Target, a DUF3791 domain-containing protein from Bacillota: MHMKQMNRTNPVIMDYYDRKVIEMIMDKYGIPEFEAIDRFLSSQTHEWLEDRECGMYYFNEMAIFEMWEVEMITGDARNAPCLREDAE

Starting design, a 76-residue minibinder: SKKKAKEKLEKAWSDFKEVVKEVIKKHGYSEDVEEQYEDAKGFYEYNKSKGSPSYFSTGADIIALFADYLIEKYLN

Predicted structure:
């Protein structure tokens, strides 16, 4: 039995969000790709996205990017407007 | 336009189902193929239900990646 399939967001879906959010980081903040990759993949936002039970994979990439931005600014992605609206 | 974006989503879904049929024909039904089908179907239904061009586009793009995964893994 593959625990990854039961507990983690599908890698195909993760590939989509990784690509989109990394592109958005680079476009908005003008940082190099390797830095955008490192910052997003090591973030708490990314950890929550990869946790299938969180259900964040149904958010669109704009919501995930917003959560990441709030985490970078405040240190805590839970301050993102999408979470405070109970939008999931 | 909303109509054009919805057509893209429906085409992506139709193309994905054809890829699944080809994979099953060549390799049989497996847990991996079932997982990809059910996840892609969930995304199709979710994004279609949102009724907006941005969700139709997101759904189409993700479903295309599911097809690419199956093609690369099973049909190359």
């Amino acid at each position: 039995m593959h625990m990854k399939q039961m507990n983690r967001t599908n890698p195909v879906i993760m590939d989509y969000y990784d690509r989109k959010v990394i592109e958005m980081i680079m476009d908005k903040y003008g940082i190099p790709e390797f830095e955008a990759i490192d910052r997003f993949l090591s973030s708490q936002t990314h950890e929550w996205l990869e946790d299938r039970e969180c259900g964040m994979y149904y958010f669109n990439e704009m919501a995930i990017f917003e959560m990441w931005e709030v985490e970078m600014i405040t240190g805590d992605a839970r301050n993102a407007p999408c979470l405070r609206e109970d939008a999931e | 336009s909303k109509k054009k974006a919805k057509e893209k989503l429906e085409k992506a879904w139709s193309d994905f189902k054809e890829v699944v049929k080809e994979v099953i024909k060549k390799h049989g039904y497996s847990e991996d193929v079932e997982e990809q089908y059910e996840d892609a179907k969930g995304f199709y239904e979710y994004n279609k239900s949102k009724g907006s061009p941005s969700y139709f586009s997101t759904g189409a793009d993700i479903i295309a990646l599911f097809a690419d995964y199956l093609i690369e893994k099973y049909l190359n």

The site was a largely helical face of the target, where Val12, Ile13, Tyr16, Tyr57 and Tyr58 formed a hydrophobic surface bordered by the polar Asn10, Arg52, Asn60 and Glu61. The binder covered it with helices 2 and 3. All structures and binding effects here were computed, and none was measured. Each mutant of the binder was built on and compared with the template, the best design up to that point.

Asp39Ser/Phe43Asp/Phe66Ala altered both interface helices. Asp39 had hydrogen-bonded to target Asn10 and formed a salt bridge with Arg52. Phe43 had rested on target Ile13, Tyr57 and Tyr58, and Phe66 on Asn10, Val12 and Ile13. The mutant scored below the template and could not be placed reliably on the target. Losing both rings and the salt bridge, while putting a charge on a hydrophobic patch, probably left too little to hold it.

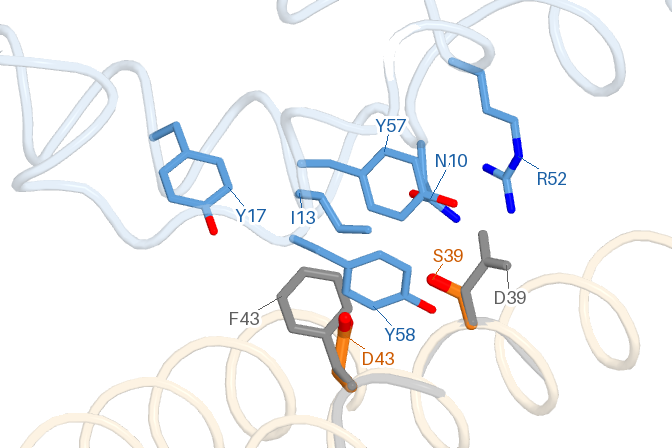
Phe43Asp and Asp39Ser overlaid on the earlier pose near target Asn10, Ile13, Arg52 and Tyr58, with old side chains gray, new ones orange and target residues blue. Each close-up shows one of several predicted models, with close polar atoms joined by dashes; the text goes by what most predictions agree on, which may be fewer bonds.

Phe43Ile exchanged the helix 2 ring lying against target Ile13, Tyr57 and Tyr58 for a branched aliphatic side chain. It was predicted to stabilize the complex greatly and became the template. Ile43 kept Ile13 and Tyr58 but not Tyr57, while binder Ile62 reached target Tyr17. A more compact hydrophobe may have let the helices settle closer.

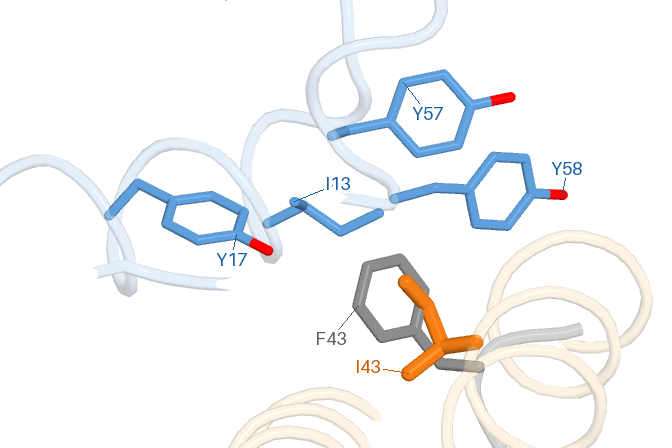
Phe43Ile beside target Ile13, Tyr17, Tyr57 and Tyr58.

In Gly42Ser/Leu65Phe/Phe66Asp, the original glycine had only grazed target Tyr58, the leucine had leaned on Tyr16, and the phenylalanine had covered Asn10, Val12 and Ile13. This mutant underperformed badly in silico, and no dependable binding mode emerged. A carboxylate facing Val12 and Ile13 was a plausible cause, though added bulk at 42 or 65 could have contributed.

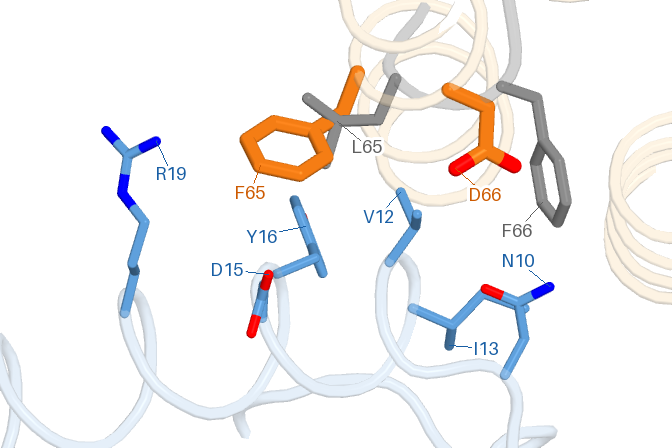
Leu65Phe and Phe66Asp near target Val12, Ile13 and Tyr16.

Asp61Phe put a ring in helix 3 where aspartate had lain against target Tyr16. The mutation was predicted to be deleterious. Phe61 met the same tyrosine and found no new partner, so it may have added exposed hydrophobic bulk for little return.

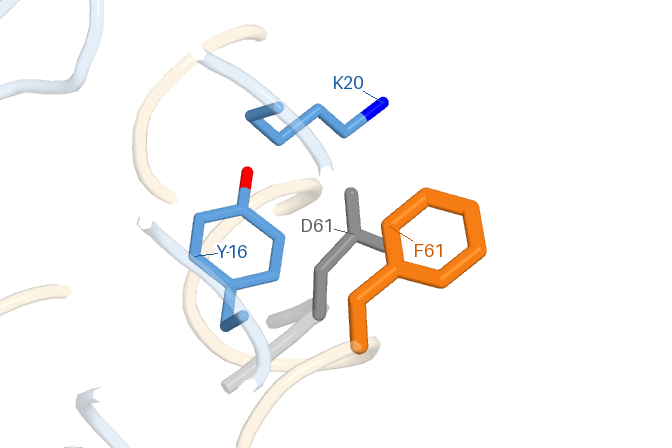
Asp61Phe with target Tyr16 and Lys20.

Gly42Asn/Thr58Ser/Ile62Val enlarged the residue skimming target Tyr58 and shortened two in helix 3. Binder Thr58 had touched target Tyr16 and Asn60 and hydrogen-bonded to Glu61, while Ile62 had spanned Tyr16 and Tyr17. The combination was expected to reduce affinity. Ser58 kept only the hydrogen bond and Val62 only Tyr16, and Asn42 met target Tyr58 as binder Ile43 lost it. Thinner packing at the center was a likely cost.

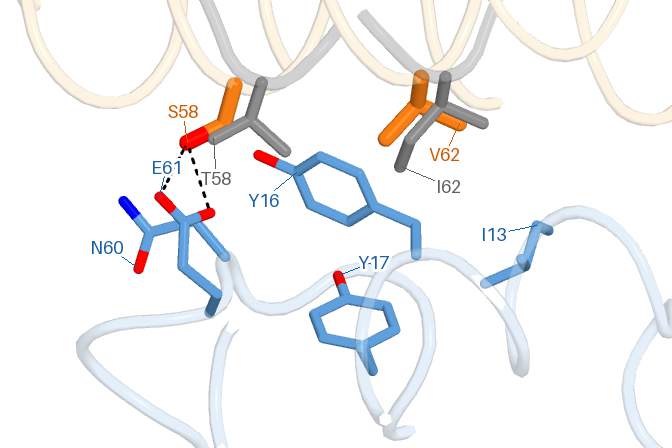
Thr58Ser and Ile62Val among target Tyr16, Tyr17, Asn60 and Glu61.

Tyr29Glu changed a loop residue that had no lasting contact with the target. The mutant scored above the template and replaced it. Glu29 also stayed clear of the target, so the contacts did not explain the gain.

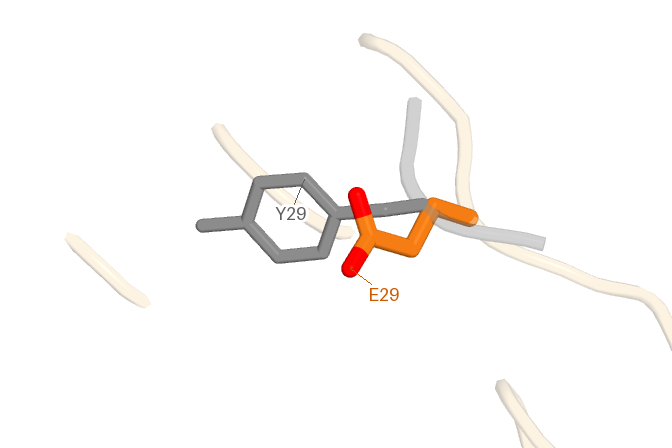
Tyr29Glu, with no target residue near enough to show.

Gly42Val added a branched side chain where helix 2 had just brushed target Tyr58. It was predicted to destabilize the complex. Val42 did engage that tyrosine, but every mutant with a side chain here had fallen short, suggesting that glycine left room for the ring to approach.

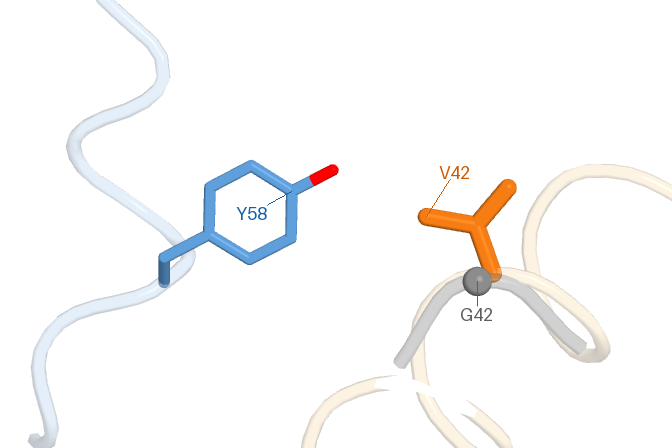
Gly42Val next to target Tyr58.

Tyr46Phe/Phe66Leu removed the hydroxyl from a ring resting on target Tyr58 and shrank the residue over Asn10, Val12 and Ile13. The pair was expected to enhance affinity and was carried forward. Phe46 touched target Phe59 as well as Tyr58, while Leu66 retained only Val12. Binder Ile43 regained target Tyr57, and binder Ile62 reached target Ile13. The hydrophobic surfaces appeared to fit more closely, although neither mutation could be credited alone.

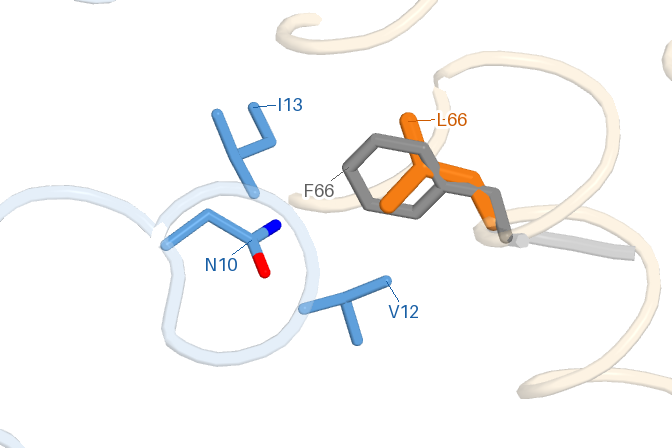
Phe66Leu near target Asn10, Val12 and Ile13.

Of the residues changed in Glu38Asp/Asn47Ser/Leu65Ala, Glu38 had lacked a regular partner, Asn47 had lightly touched target Tyr58 and Phe59, and Leu65 had sat against Tyr16. The mutant outperformed the template in silico and took its place. Asp38 and Ser47 made no persistent contacts, and Ala65 merely grazed target Val12. Binder Phe46 lost target Phe59, and a hydrogen bond from binder Ser54 to target Asn60 disappeared. These losses left the gain unexplained, but suggested that Leu65 had been dispensable.

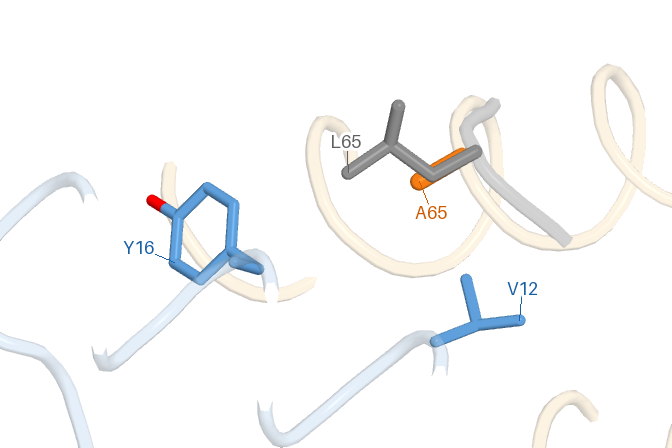
Leu65Ala with target Val12 and Tyr16.

Glu18Lys reversed a charge in helix 1, at a residue that had not engaged the target. It was predicted to be neutral, and the template was kept. Lys18 likewise found no partner.

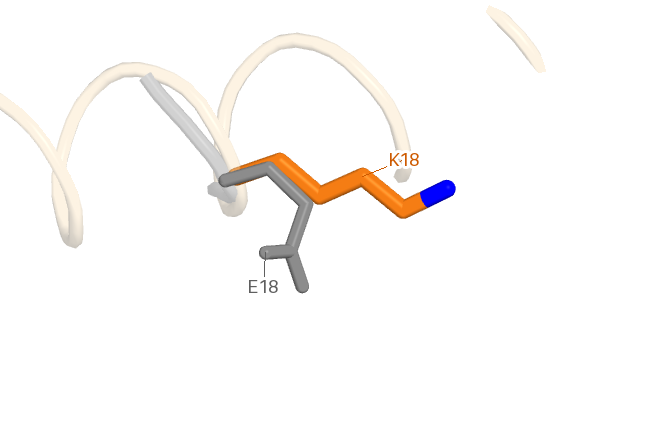
Glu18Lys, with no target residue in range.

Glu35Leu made a helix 2 position hydrophobic, where glutamate had formed no stable contact with the target. The mutant scored far below the template, and its position on the target became uncertain. The contacts offered no reason, though a polar residue might have been needed beside binder Gln36 and Asp39, the partners of target Asn10.

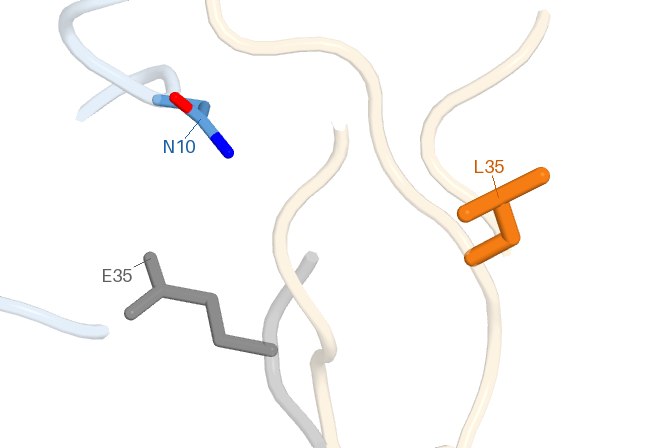
Glu35Leu overlaid on the earlier pose near target Asn10.

Glu31Lys/Phe46Leu/Ala65Asp replaced the ring on target Tyr58 along with residues that had only skimmed His2 and Val12, respectively. Together they were predicted to destabilize the complex severely. Lys31 had no regular partner, and Leu46 still touched target Tyr58, but binder Ile43 no longer did. Asp65 formed a salt bridge with target Arg19, and binder Ser54 recovered its bond to target Asn60. The polar gains apparently could not offset poorer packing around Tyr58 or the altered charges.

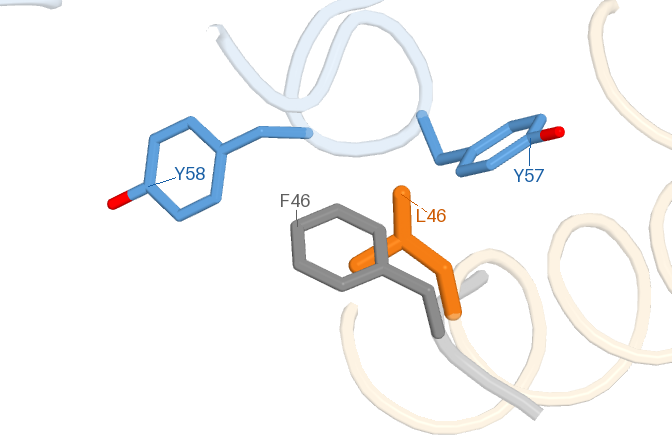
Phe46Leu beside target Tyr57 and Tyr58.

Thr58Arg placed a long cation where threonine had nestled against target Tyr16 and Asn60 and hydrogen-bonded to Glu61. A large reduction in affinity was expected. Arg58 still touched Tyr16 and Asn60 but traded the Glu61 bond for bonds to Tyr17 and the Tyr57 backbone. Binder Asp39 shifted its packing from target Ile13 to Asn10. Arginine was probably too large for a spot suited to a short hydroxyl-bearing residue.

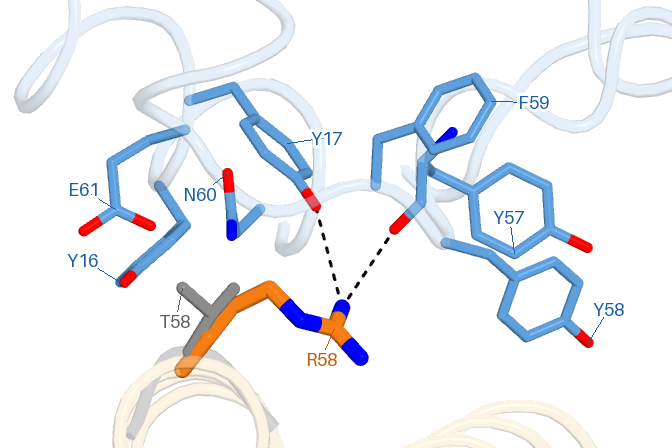
Thr58Arg among target Tyr16, Tyr17, Tyr57, Asn60 and Glu61.

In Glu31Asp/Lys41Glu/Asp61Ala, Glu31 had brushed target His2, Lys41 had made no sustained contact, and Asp61 had lain on Tyr16. The mutant scored level with the template, which was retained. Asp31 and Glu41 stayed free, while Ala61 still met target Tyr16. Given the earlier phenylalanine result, modest size seemed to matter more than charge at 61.

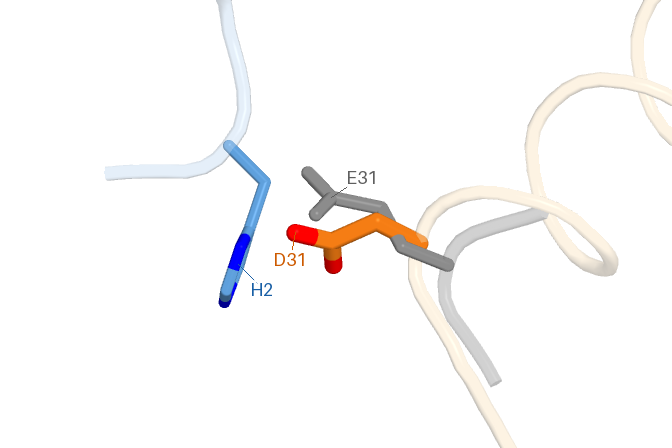
Glu31Asp near target His2.

Ile43Arg/Ile62Arg introduced charges at the center, where Ile43 had contacted target Ile13, Tyr57 and Tyr58, and Ile62 had contacted Ile13, Tyr16 and Tyr17. The pair was predicted to be strongly deleterious and gave no trustworthy complex. Burying long, charged side chains in this hydrophobic patch was probably too costly.

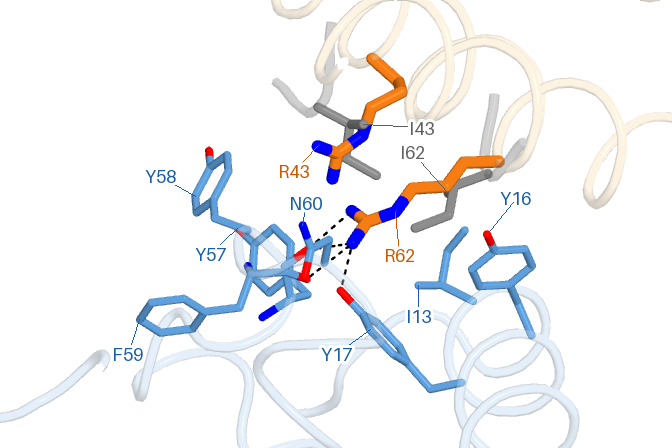
Ile62Arg and Ile43Arg near target Ile13, Tyr16, Tyr17, Tyr57 and Tyr58.

Lys8Ala trimmed a helix 1 residue that had stood apart from the target. Predicted affinity was essentially unchanged, and the template stayed. Ala8 was also uninvolved, consistent with this helix serving as a scaffold.

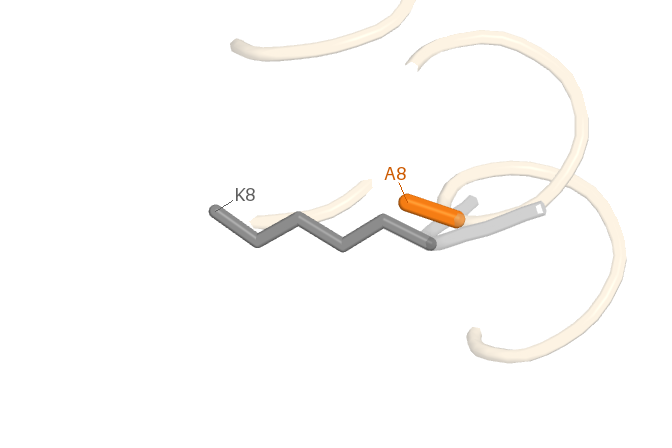
Lys8Ala, with no target residue close enough to draw.

Asp39Ser/Leu66Phe shortened the residue that had bonded to target Asn10 and Arg52 and touched Ile13, and restored a ring where leucine had met Val12. It underperformed the template in silico. Ser39 kept the Asn10 hydrogen bond but lost Ile13 and the salt bridge, while Phe66 again covered Asn10, Val12 and Ile13. The missing charge pair, the bulkier ring or both could have been responsible.

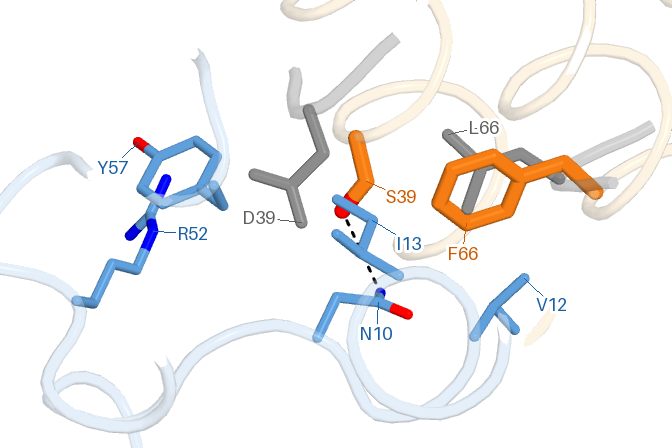
Leu66Phe and Asp39Ser near target Asn10, Val12, Ile13 and Arg52.

The best design was therefore Tyr29Glu/Glu38Asp/Phe43Ile/Tyr46Phe/Asn47Ser/Leu65Ala/Phe66Leu, which scored far above the start and had a confidently modelled interface: SKKKAKEKLEKAWSDFKEVVKEVIKKHGESEDVEEQYDDAKGIYEFSKSKGSPSYFSTGADIIAALADYLIEKYLN

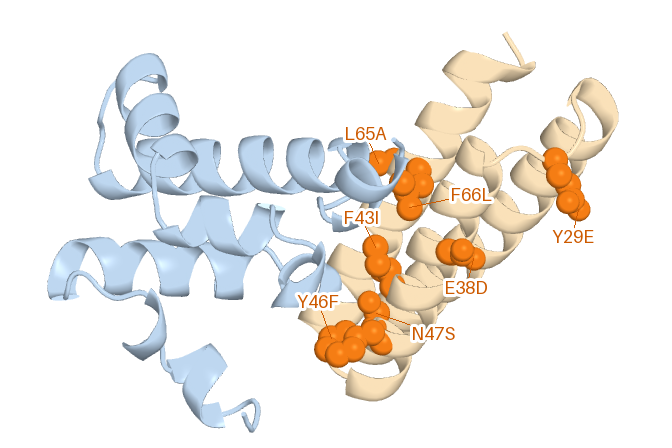
The final complex, with the target pale blue, the binder pale orange and side chains that differ from the start as orange spheres.

Overall, the predictions favored a compact hydrophobic center, with binder Ile43 and Ile62 sharing target Ile13 and reaching the surrounding tyrosines. Isoleucine at 43 had the clearest support, having been tested alone. The preferred flanks were a phenylalanine at 46 on target Tyr58 and a leucine at 66, which joined binder Tyr69 on target Val12. Polar anchors framed this surface: binder Gln36 and Asp39 at target Asn10, Asp39 also at Arg52, and binder Thr58 at target Glu61.

The predictions also favored glycine at binder position 42, small residues at 61 and 65, and glutamate at 29 and 35, the last pair for reasons the contacts did not reveal. They argued against arginine at 58 and, from combined mutants only, against charges at 43, 62 and 66 or loss of the Asp39 carboxylate. Added contacts often accompanied poorer predictions, so a close fit appeared to count for more than a larger side chain.